Designing a minibinder for a tyrosine–tRNA ligase domain

The target is the SYY-like C-terminal domain of a tyrosine–tRNA ligase protein from an Acidimicrobiales bacterium.

Target sequence: MELSRRRSFSADALDADDSLVDVLAQTGLCSSRGDARRTLAGGGIRINGERVPDGMTALPSGSAVDGRFVLLQKGKRQRHLLIID

Starting binder, 81 residues: SNLPRVHSRIEPGDEVELSARPSESELIEVSFRVLRVLKRSGGPVIVVLNAADERAERAADRFIAFFRKNYDRLREAVERQ

Computed backbone of the complex, before any changes:
Amino acid sequence: MELSRRRSFSADALDADDSLVDVLAQTGLCSSRGDARRTLAGGGIRINGERVPDGMTALPSGSAVDGRFVLLQKGKRQRHLLIID
Amino acid sequence: SNLPRVHSRIEPGDEVELSARPSESELIEVSFRVLRVLKRSGGPVIVVLNAADERAERAADRFIAFFRKNYDRLREAVERQ
Repeated sequence: MELSRRRSFSADALDADDSLVDVLAQTGLCSSRGDARRTLAGGGIRINGERVPDGMTALPSGSAVDGRFVLLQKGKRQRHLLIID
Repeated sequence: SNLPRVHSRIEPGDEVELSARPSESELIEVSFRVLRVLKRSGGPVIVVLNAADERAERAADRFIAFFRKNYDRLREAVERQ
């Protein structure tokens, strides 16, 4: 089994191919990476109120509001506020 | 300041009160519940929050809309330089 923690994700990184997929799954907004990919393809994810276009799987650089806050939304009701400390 | 504060010690299950003051006459206070804390070596700690209950959801939306607006203003100021 895994002996070390997974590598940290960065809200400012654009070079990770699946950083948005990983964020959605790790934060629990989506139940799995597969769920995250399906939800993104269906246009069901918003970052800070803006719909994520189909085909985007990396978290855009500078997404954290005031360098600390990211709002993730799935559909109309599910919201996770992230504080990046 | 107009920006919310986050207390330094946070664990899953805690309730966190965040506040913002959009104007002298308006204060937004929202109770969030910590859902997860993602700790990583060499990187920032990420705290995942939900609205503490159904009544808090509308206040959370106003709080987050205030934050988005403040971010847009900061970005616009940088673009003028």

The site centres on the target strand from Arg79 to Asp85, which pairs with binder strand 3. Binder strand 2 lies by target Gln26 and Thr27, while helix 1 covers target Val65, Phe69 and Leu71.

All structures and outcomes here are computed by a model, and none is measured. Each step mutates the reference, meaning the best binder so far, and is compared with it.

1. Problem: The L18M, Y71E variant is predicted to bind better than the reference. Agree or disagree? Solution: Disagree; the predictions are about equal, so the reference stays. Strand 1 Leu18 only grazes target Leu81 and Ile83, whereas methionine packs against both and Phe69. On the helix, Glu71 gives up tyrosine's contact with target Val65. Gain and loss may cancel.

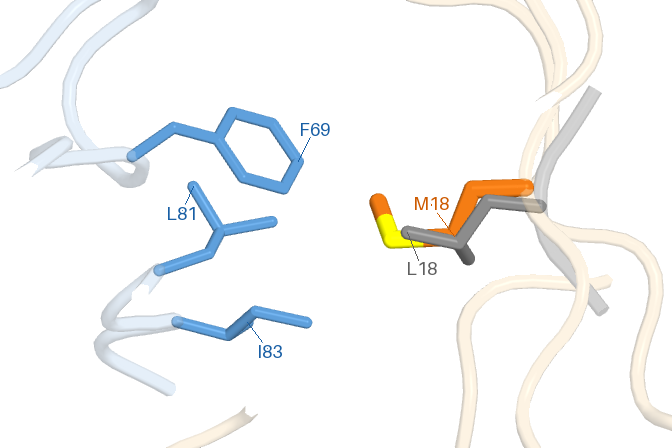
L18M beside target Phe69, Leu81 and Ile83, with the old side chain gray, the new one orange and the target's residues blue. The close-ups each come from a single predicted structure, whose polar contacts are dashed; a bond that most other predictions lack is treated as absent in the text.

2. Problem: True or false: L35E with V48D changes predicted binding very little. Solution: False; it deteriorates sharply, and both are dropped. In the reference, strand 2 Leu35 rests on target His80, and strand 3 Val48 on Thr27, His80 and Leu82. The variant cannot be placed reliably, perhaps because burying carboxylates there is costly.

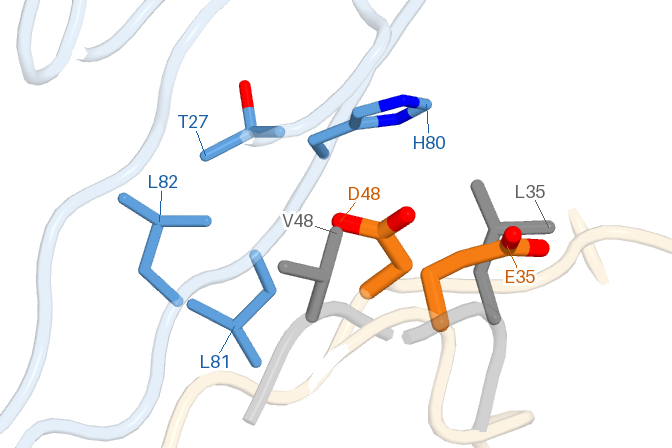
V48D and L35E, laid onto the earlier pose, with target Thr27, His80, Leu81 and Leu82.

3. Problem: Is the L18I, V48H variant worth pursuing? Solution: No, it is predicted to bind far worse. Again no trustworthy pose emerges. Binder Leu18 is marginal at the interface, so suspicion falls on position 48, where histidine, like aspartate, is more polar than valine and differently shaped. Neither substitution is tested alone.

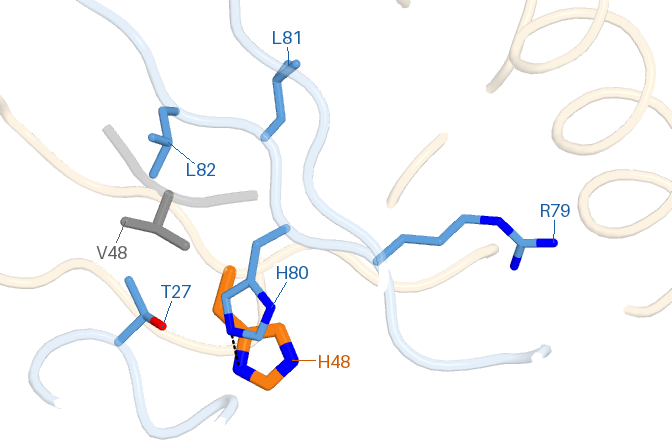
V48H among target Thr27, His80 and Leu82.

4. Problem: Label L3M with F67Y as a predicted gain, loss or neutral change. Solution: Neutral, so neither is kept. On the helix, Tyr67 retains phenylalanine's packing on target Val65 and Phe69 and adds Asp66, which binder loop residue 3 releases on becoming methionine. The extra hydroxyl seems to fit.

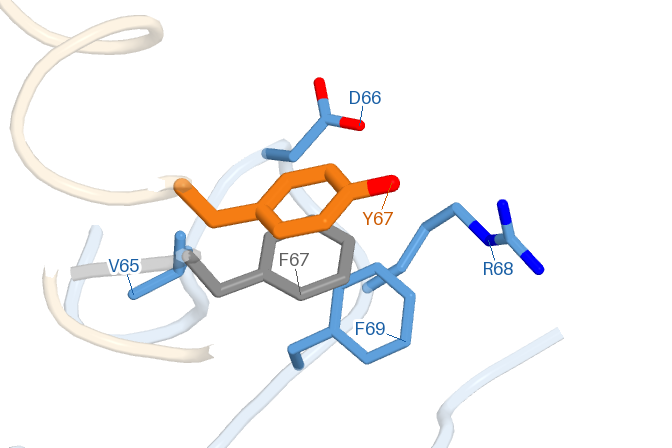
F67Y near target Val65, Asp66 and Phe69.

5. Problem: Is the R36K, N50D variant predicted to be a poorer binder? Solution: No, an equivalent one, and the reference stands. On strand 2, Lys36 still meets target Thr27 but lacks arginine's hydrogen bond to the Gln26 backbone, which therefore looks dispensable. Strand 3 Asp50, like asparagine, only brushes target Arg79.

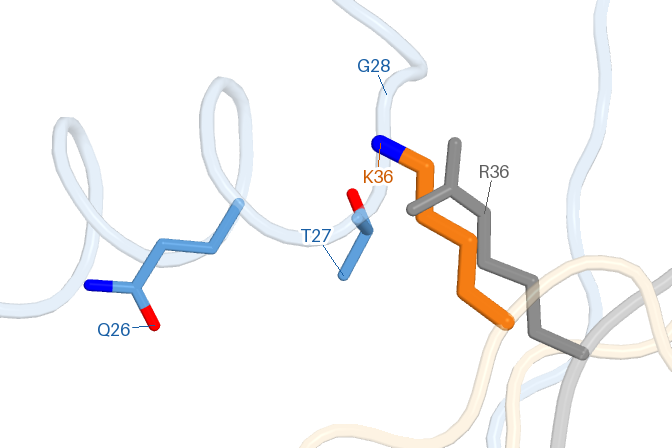
R36K beside target Gln26 and Thr27.

6. Problem: Is predicted binding better after K39R, or not? Solution: Better, yes, and this becomes the reference. Neither side chain in this binder loop touches the target consistently. The binder shifts and its Arg40 leaves target Phe9, but the contacts do not explain the gain.

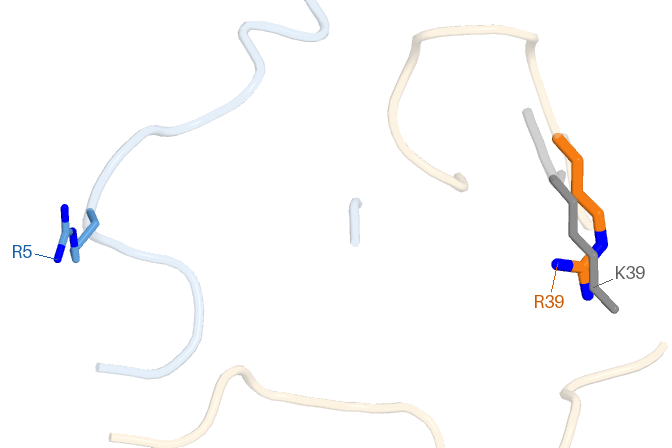
K39R with target Arg5.

7. Problem: Combining P12G, L49E and N50L improves predicted binding. Agree or disagree? Solution: Disagree; it worsens, and none is kept. Binder Leu49 pairs backbones with target Leu81 and packs on Leu81 and Ile83; glutamate does neither. Leu50 gains a backbone bond to target Arg79, but binder Val45 loses its bond to Asp85. Strand 3 appears to slip, plausibly because a charge suits that hydrophobic patch poorly. Loop position 12 stays clear of the target.

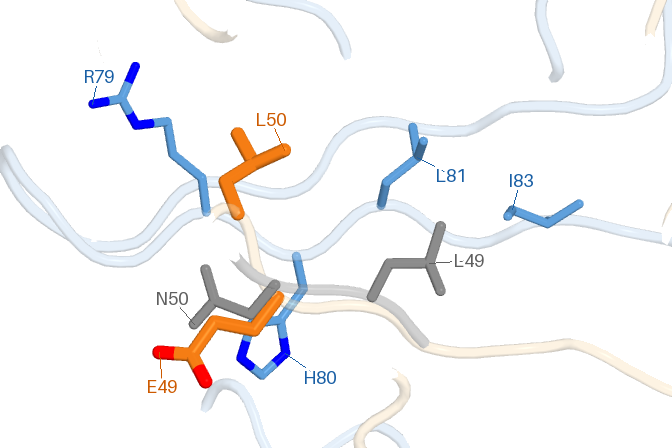
L49E and N50L along target Arg79, His80, Leu81 and Ile83.

8. Problem: True or false: P4L, L38K and L74M together change predicted binding very little. Solution: False; it deteriorates, and the reference stays. Loop Leu4 gains a backbone hydrogen bond to target Arg68 and packs on Ile83, while helix position 74 remains out of contact. On strand 2, Lys38 abandons leucine's packing on target Gln26 and Thr27, a possible cause.

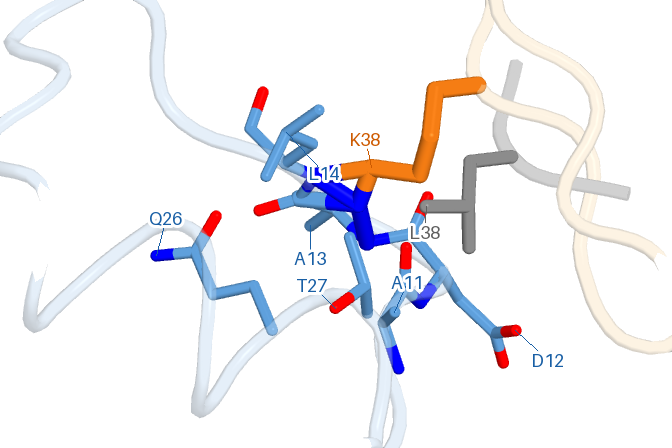
L38K near target Leu14, Gln26 and Thr27.

9. Problem: Is the I64W, F67L variant worth pursuing? Solution: Yes, it is predicted to bind better and becomes the reference. On the helix, Ile64 touches target Leu71 and Arg79, whereas tryptophan spans Asn48, Leu71 and Leu81. Position 67 shrinks, keeping target Phe69 but releasing Asn48, Val65 and Leu71. The pair may share this surface better. Binder Glu57 also gains a salt bridge to target Arg79.

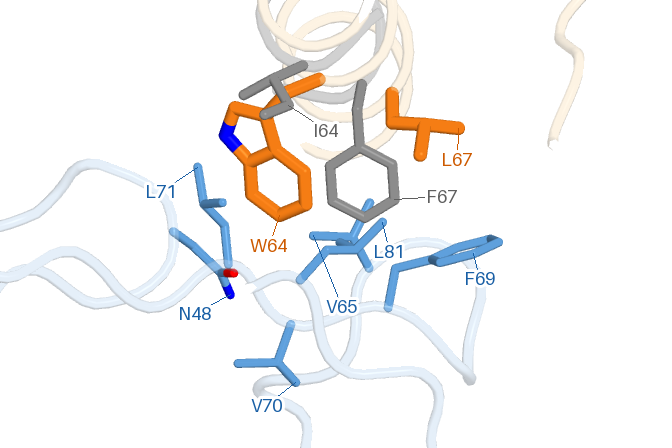
F67L and I64W, with the old binder laid onto the new pose, by target Asn48, Phe69, Leu71 and Leu81.

10. Problem: Label P4F with V37R as a predicted gain, loss or neutral change. Solution: Loss, so both are discarded. Unlike proline in the reference, loop Phe4 bonds through its backbone to target Arg68 and packs on Arg68, Phe69 and Ile83. Strand 2 position 37 has no lasting contact either way. The added contacts leave the loss unexplained.

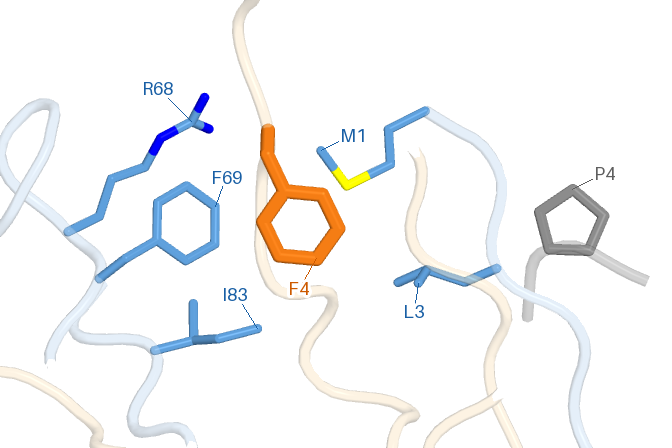
P4F, with the old binder laid onto the new pose, near target Arg68, Phe69 and Ile83.

11. Problem: Is the E57V variant predicted to be a poorer binder? Solution: Yes, and the reference stands. On the helix, valine replaces glutamate's salt bridge to target Arg79 with simple packing. In this setting, that apparently does not repay the lost charge pair.

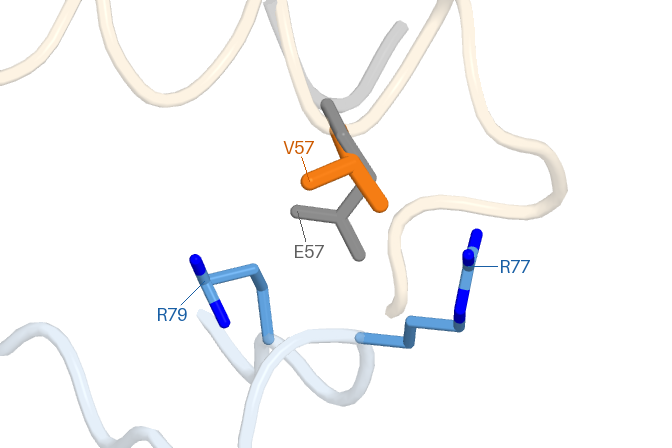
E57V, with the old binder laid onto the new pose, beside target Arg77 and Arg79.

12. Problem: Is predicted binding better after E57V with R68K, or not? Solution: Not better; about unchanged, so neither is kept. Val57 again packs on target Arg79. Further along the helix, Lys68 loses arginine's salt bridge to target Glu50 and hydrogen bond to the Asn48 backbone. Comparison with step 11 suggests that lysine nevertheless offsets the cost of E57V.

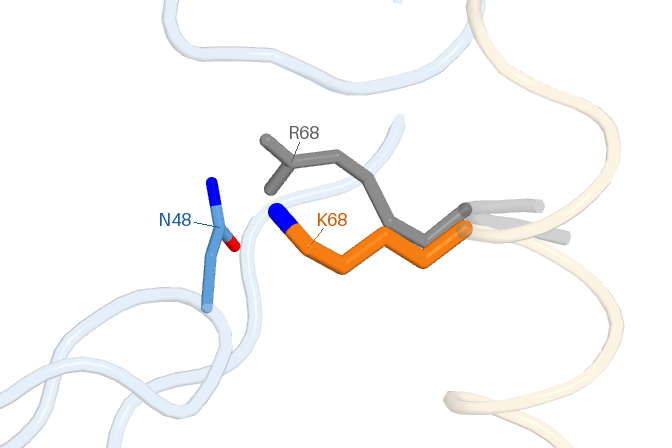
R68K, with the old binder laid onto the new pose, near target Asn48.

13. Problem: The S8L variant is predicted to bind better. Agree or disagree? Solution: Disagree; it is about equal and is set aside. The binder's loop serine has no regular contact, and leucine merely skims target Leu3 and Ser8, probably burying too little to matter.

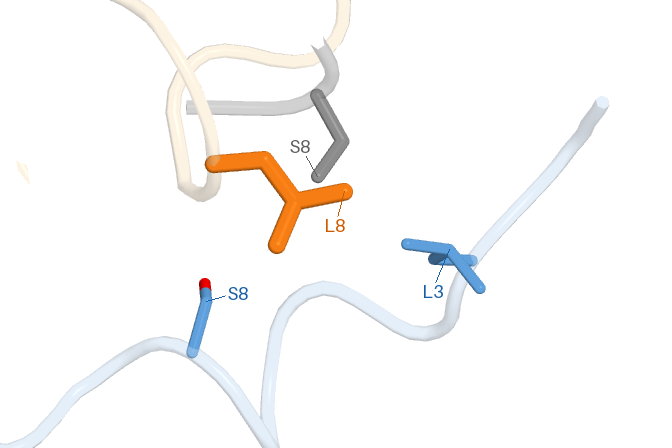
S8L, with the old binder laid onto the new pose, near target Leu3 and Ser8.

14. Problem: True or false: P44A with R68L changes predicted binding very little. Solution: True, and the reference stays. Loop Ala44 loses proline's packing on target Ile84. Leu68 trades arginine's polar bonds for packing on target Asn48, Gly49 and Leu71, again suggesting that those bonds are replaceable.

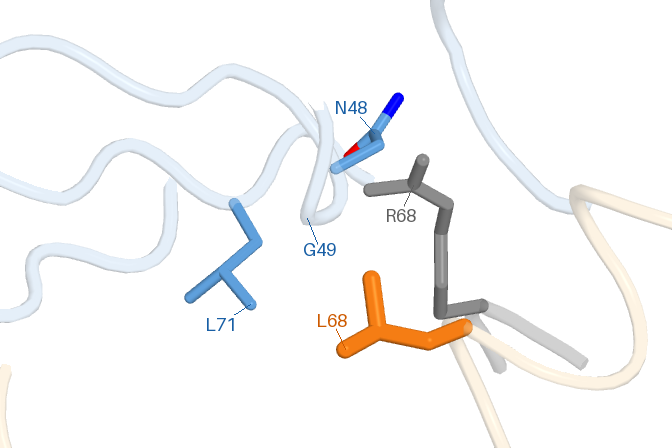
R68L, with the old binder laid onto the new pose, by target Asn48, Gly49 and Leu71.

15. Problem: Is the N50Q, R68K variant worth pursuing? Solution: Yes, predicted binding improves, making it the reference. Gln50, like asparagine, only skirts target Arg79 and His80. Lys68 exchanges arginine's bonds for faint contact with target Asn48, Glu50 and Val65. The result echoes step 12, but the contacts offer no explanation and Gln50 may contribute.

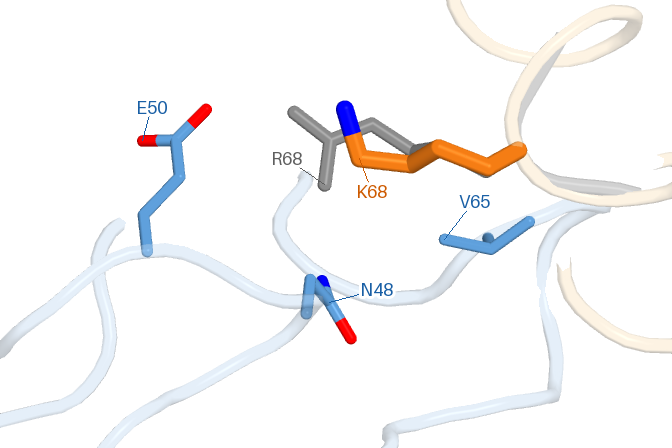
R68K near target Asn48, Glu50 and Val65.

16. Problem: Label D61W with W64H as a predicted gain, loss or neutral change. Solution: A large loss, so both are dropped. On the helix, Trp61 packs on target Arg79 but cannot form aspartate's salt bridge. Trp64 covers target Asn48, Val65, Phe69, Val70, Leu71 and Leu81, of which histidine keeps only Leu71. Either mutation could be responsible.

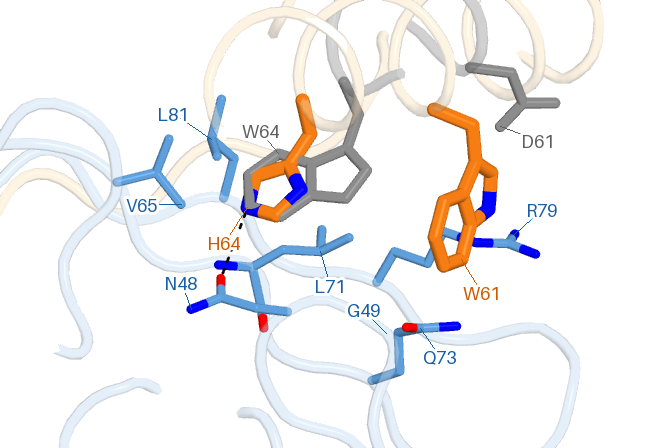
W64H and D61W with target Asn48, Leu71, Arg79 and Leu81.

17. Problem: Is the variant with E11R, E57V and W64T predicted to be a poorer binder? Solution: No, a better one, and all are kept. Loop position 11 stays out of contact. Val57 swaps its salt bridge for packing on target Arg77 and Arg79, while Thr64 retains only Asn48 and Leu71. Binder Ala51 gains a backbone bond to target Arg79, and binder Asp61 a hydrogen bond to Gln73. A smaller residue 64 may let the binder settle differently, though no single mutation can be credited.

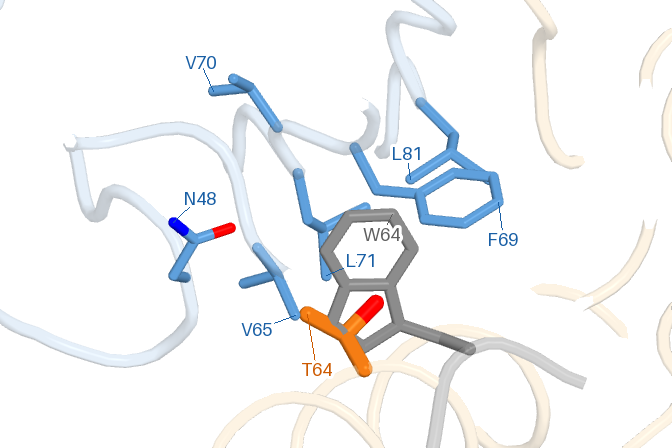
W64T with target Asn48, Val65, Phe69, Leu71 and Leu81.

The step 17 design is the best overall, with a confidently modelled interface and far better predicted binding than the start. It carries E11R, K39R, N50Q, E57V, I64T, F67L and R68K.

Final binder: SNLPRVHSRIRPGDEVELSARPSESELIEVSFRVLRVLRRSGGPVIVVLQAADERAVRAADRFTAFLKKNYDRLREAVERQ

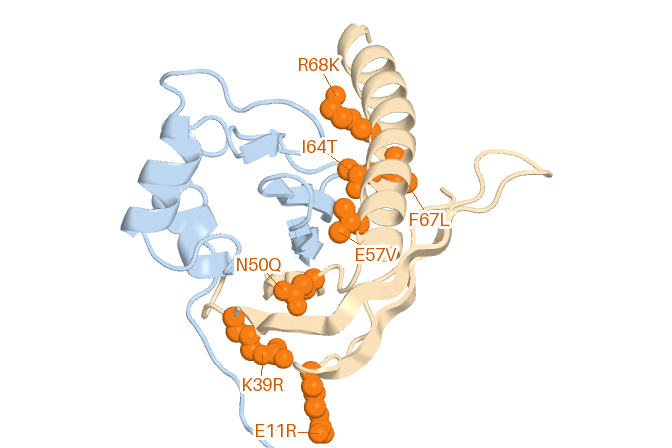
The final complex, with the target pale blue, the binder pale orange and side chains that differ from the start as orange spheres.

The predictions favor a binder that extends the target's sheet, with binder Val45, Val47, Leu49 and Ala51 pairing backbones with target Asp85, Ile83, Leu81 and Arg79. They favor hydrophobic side chains along this strand, notably Val48 against target Thr27, His80 and Leu82, and Leu49 against Leu81 and Ile83. Avoid polar or charged replacements at both, though these are tested only alongside other mutations.

On the helix, the predictions favor keeping Asp61 opposite target Arg79, leucine at 67 against target Phe69, and lysine at 68, which in the final model forms a salt bridge with target Glu50. Position 64 accepts tryptophan or threonine against target Leu71, so bulk is not essential, but avoid His64 combined with Trp61. Valine at 57 depends on its company, lowering predicted binding when introduced alone. Arginine is favored at 39 despite lacking a steady contact, whereas variants that replace binder Pro4 add contacts yet are predicted to bind worse.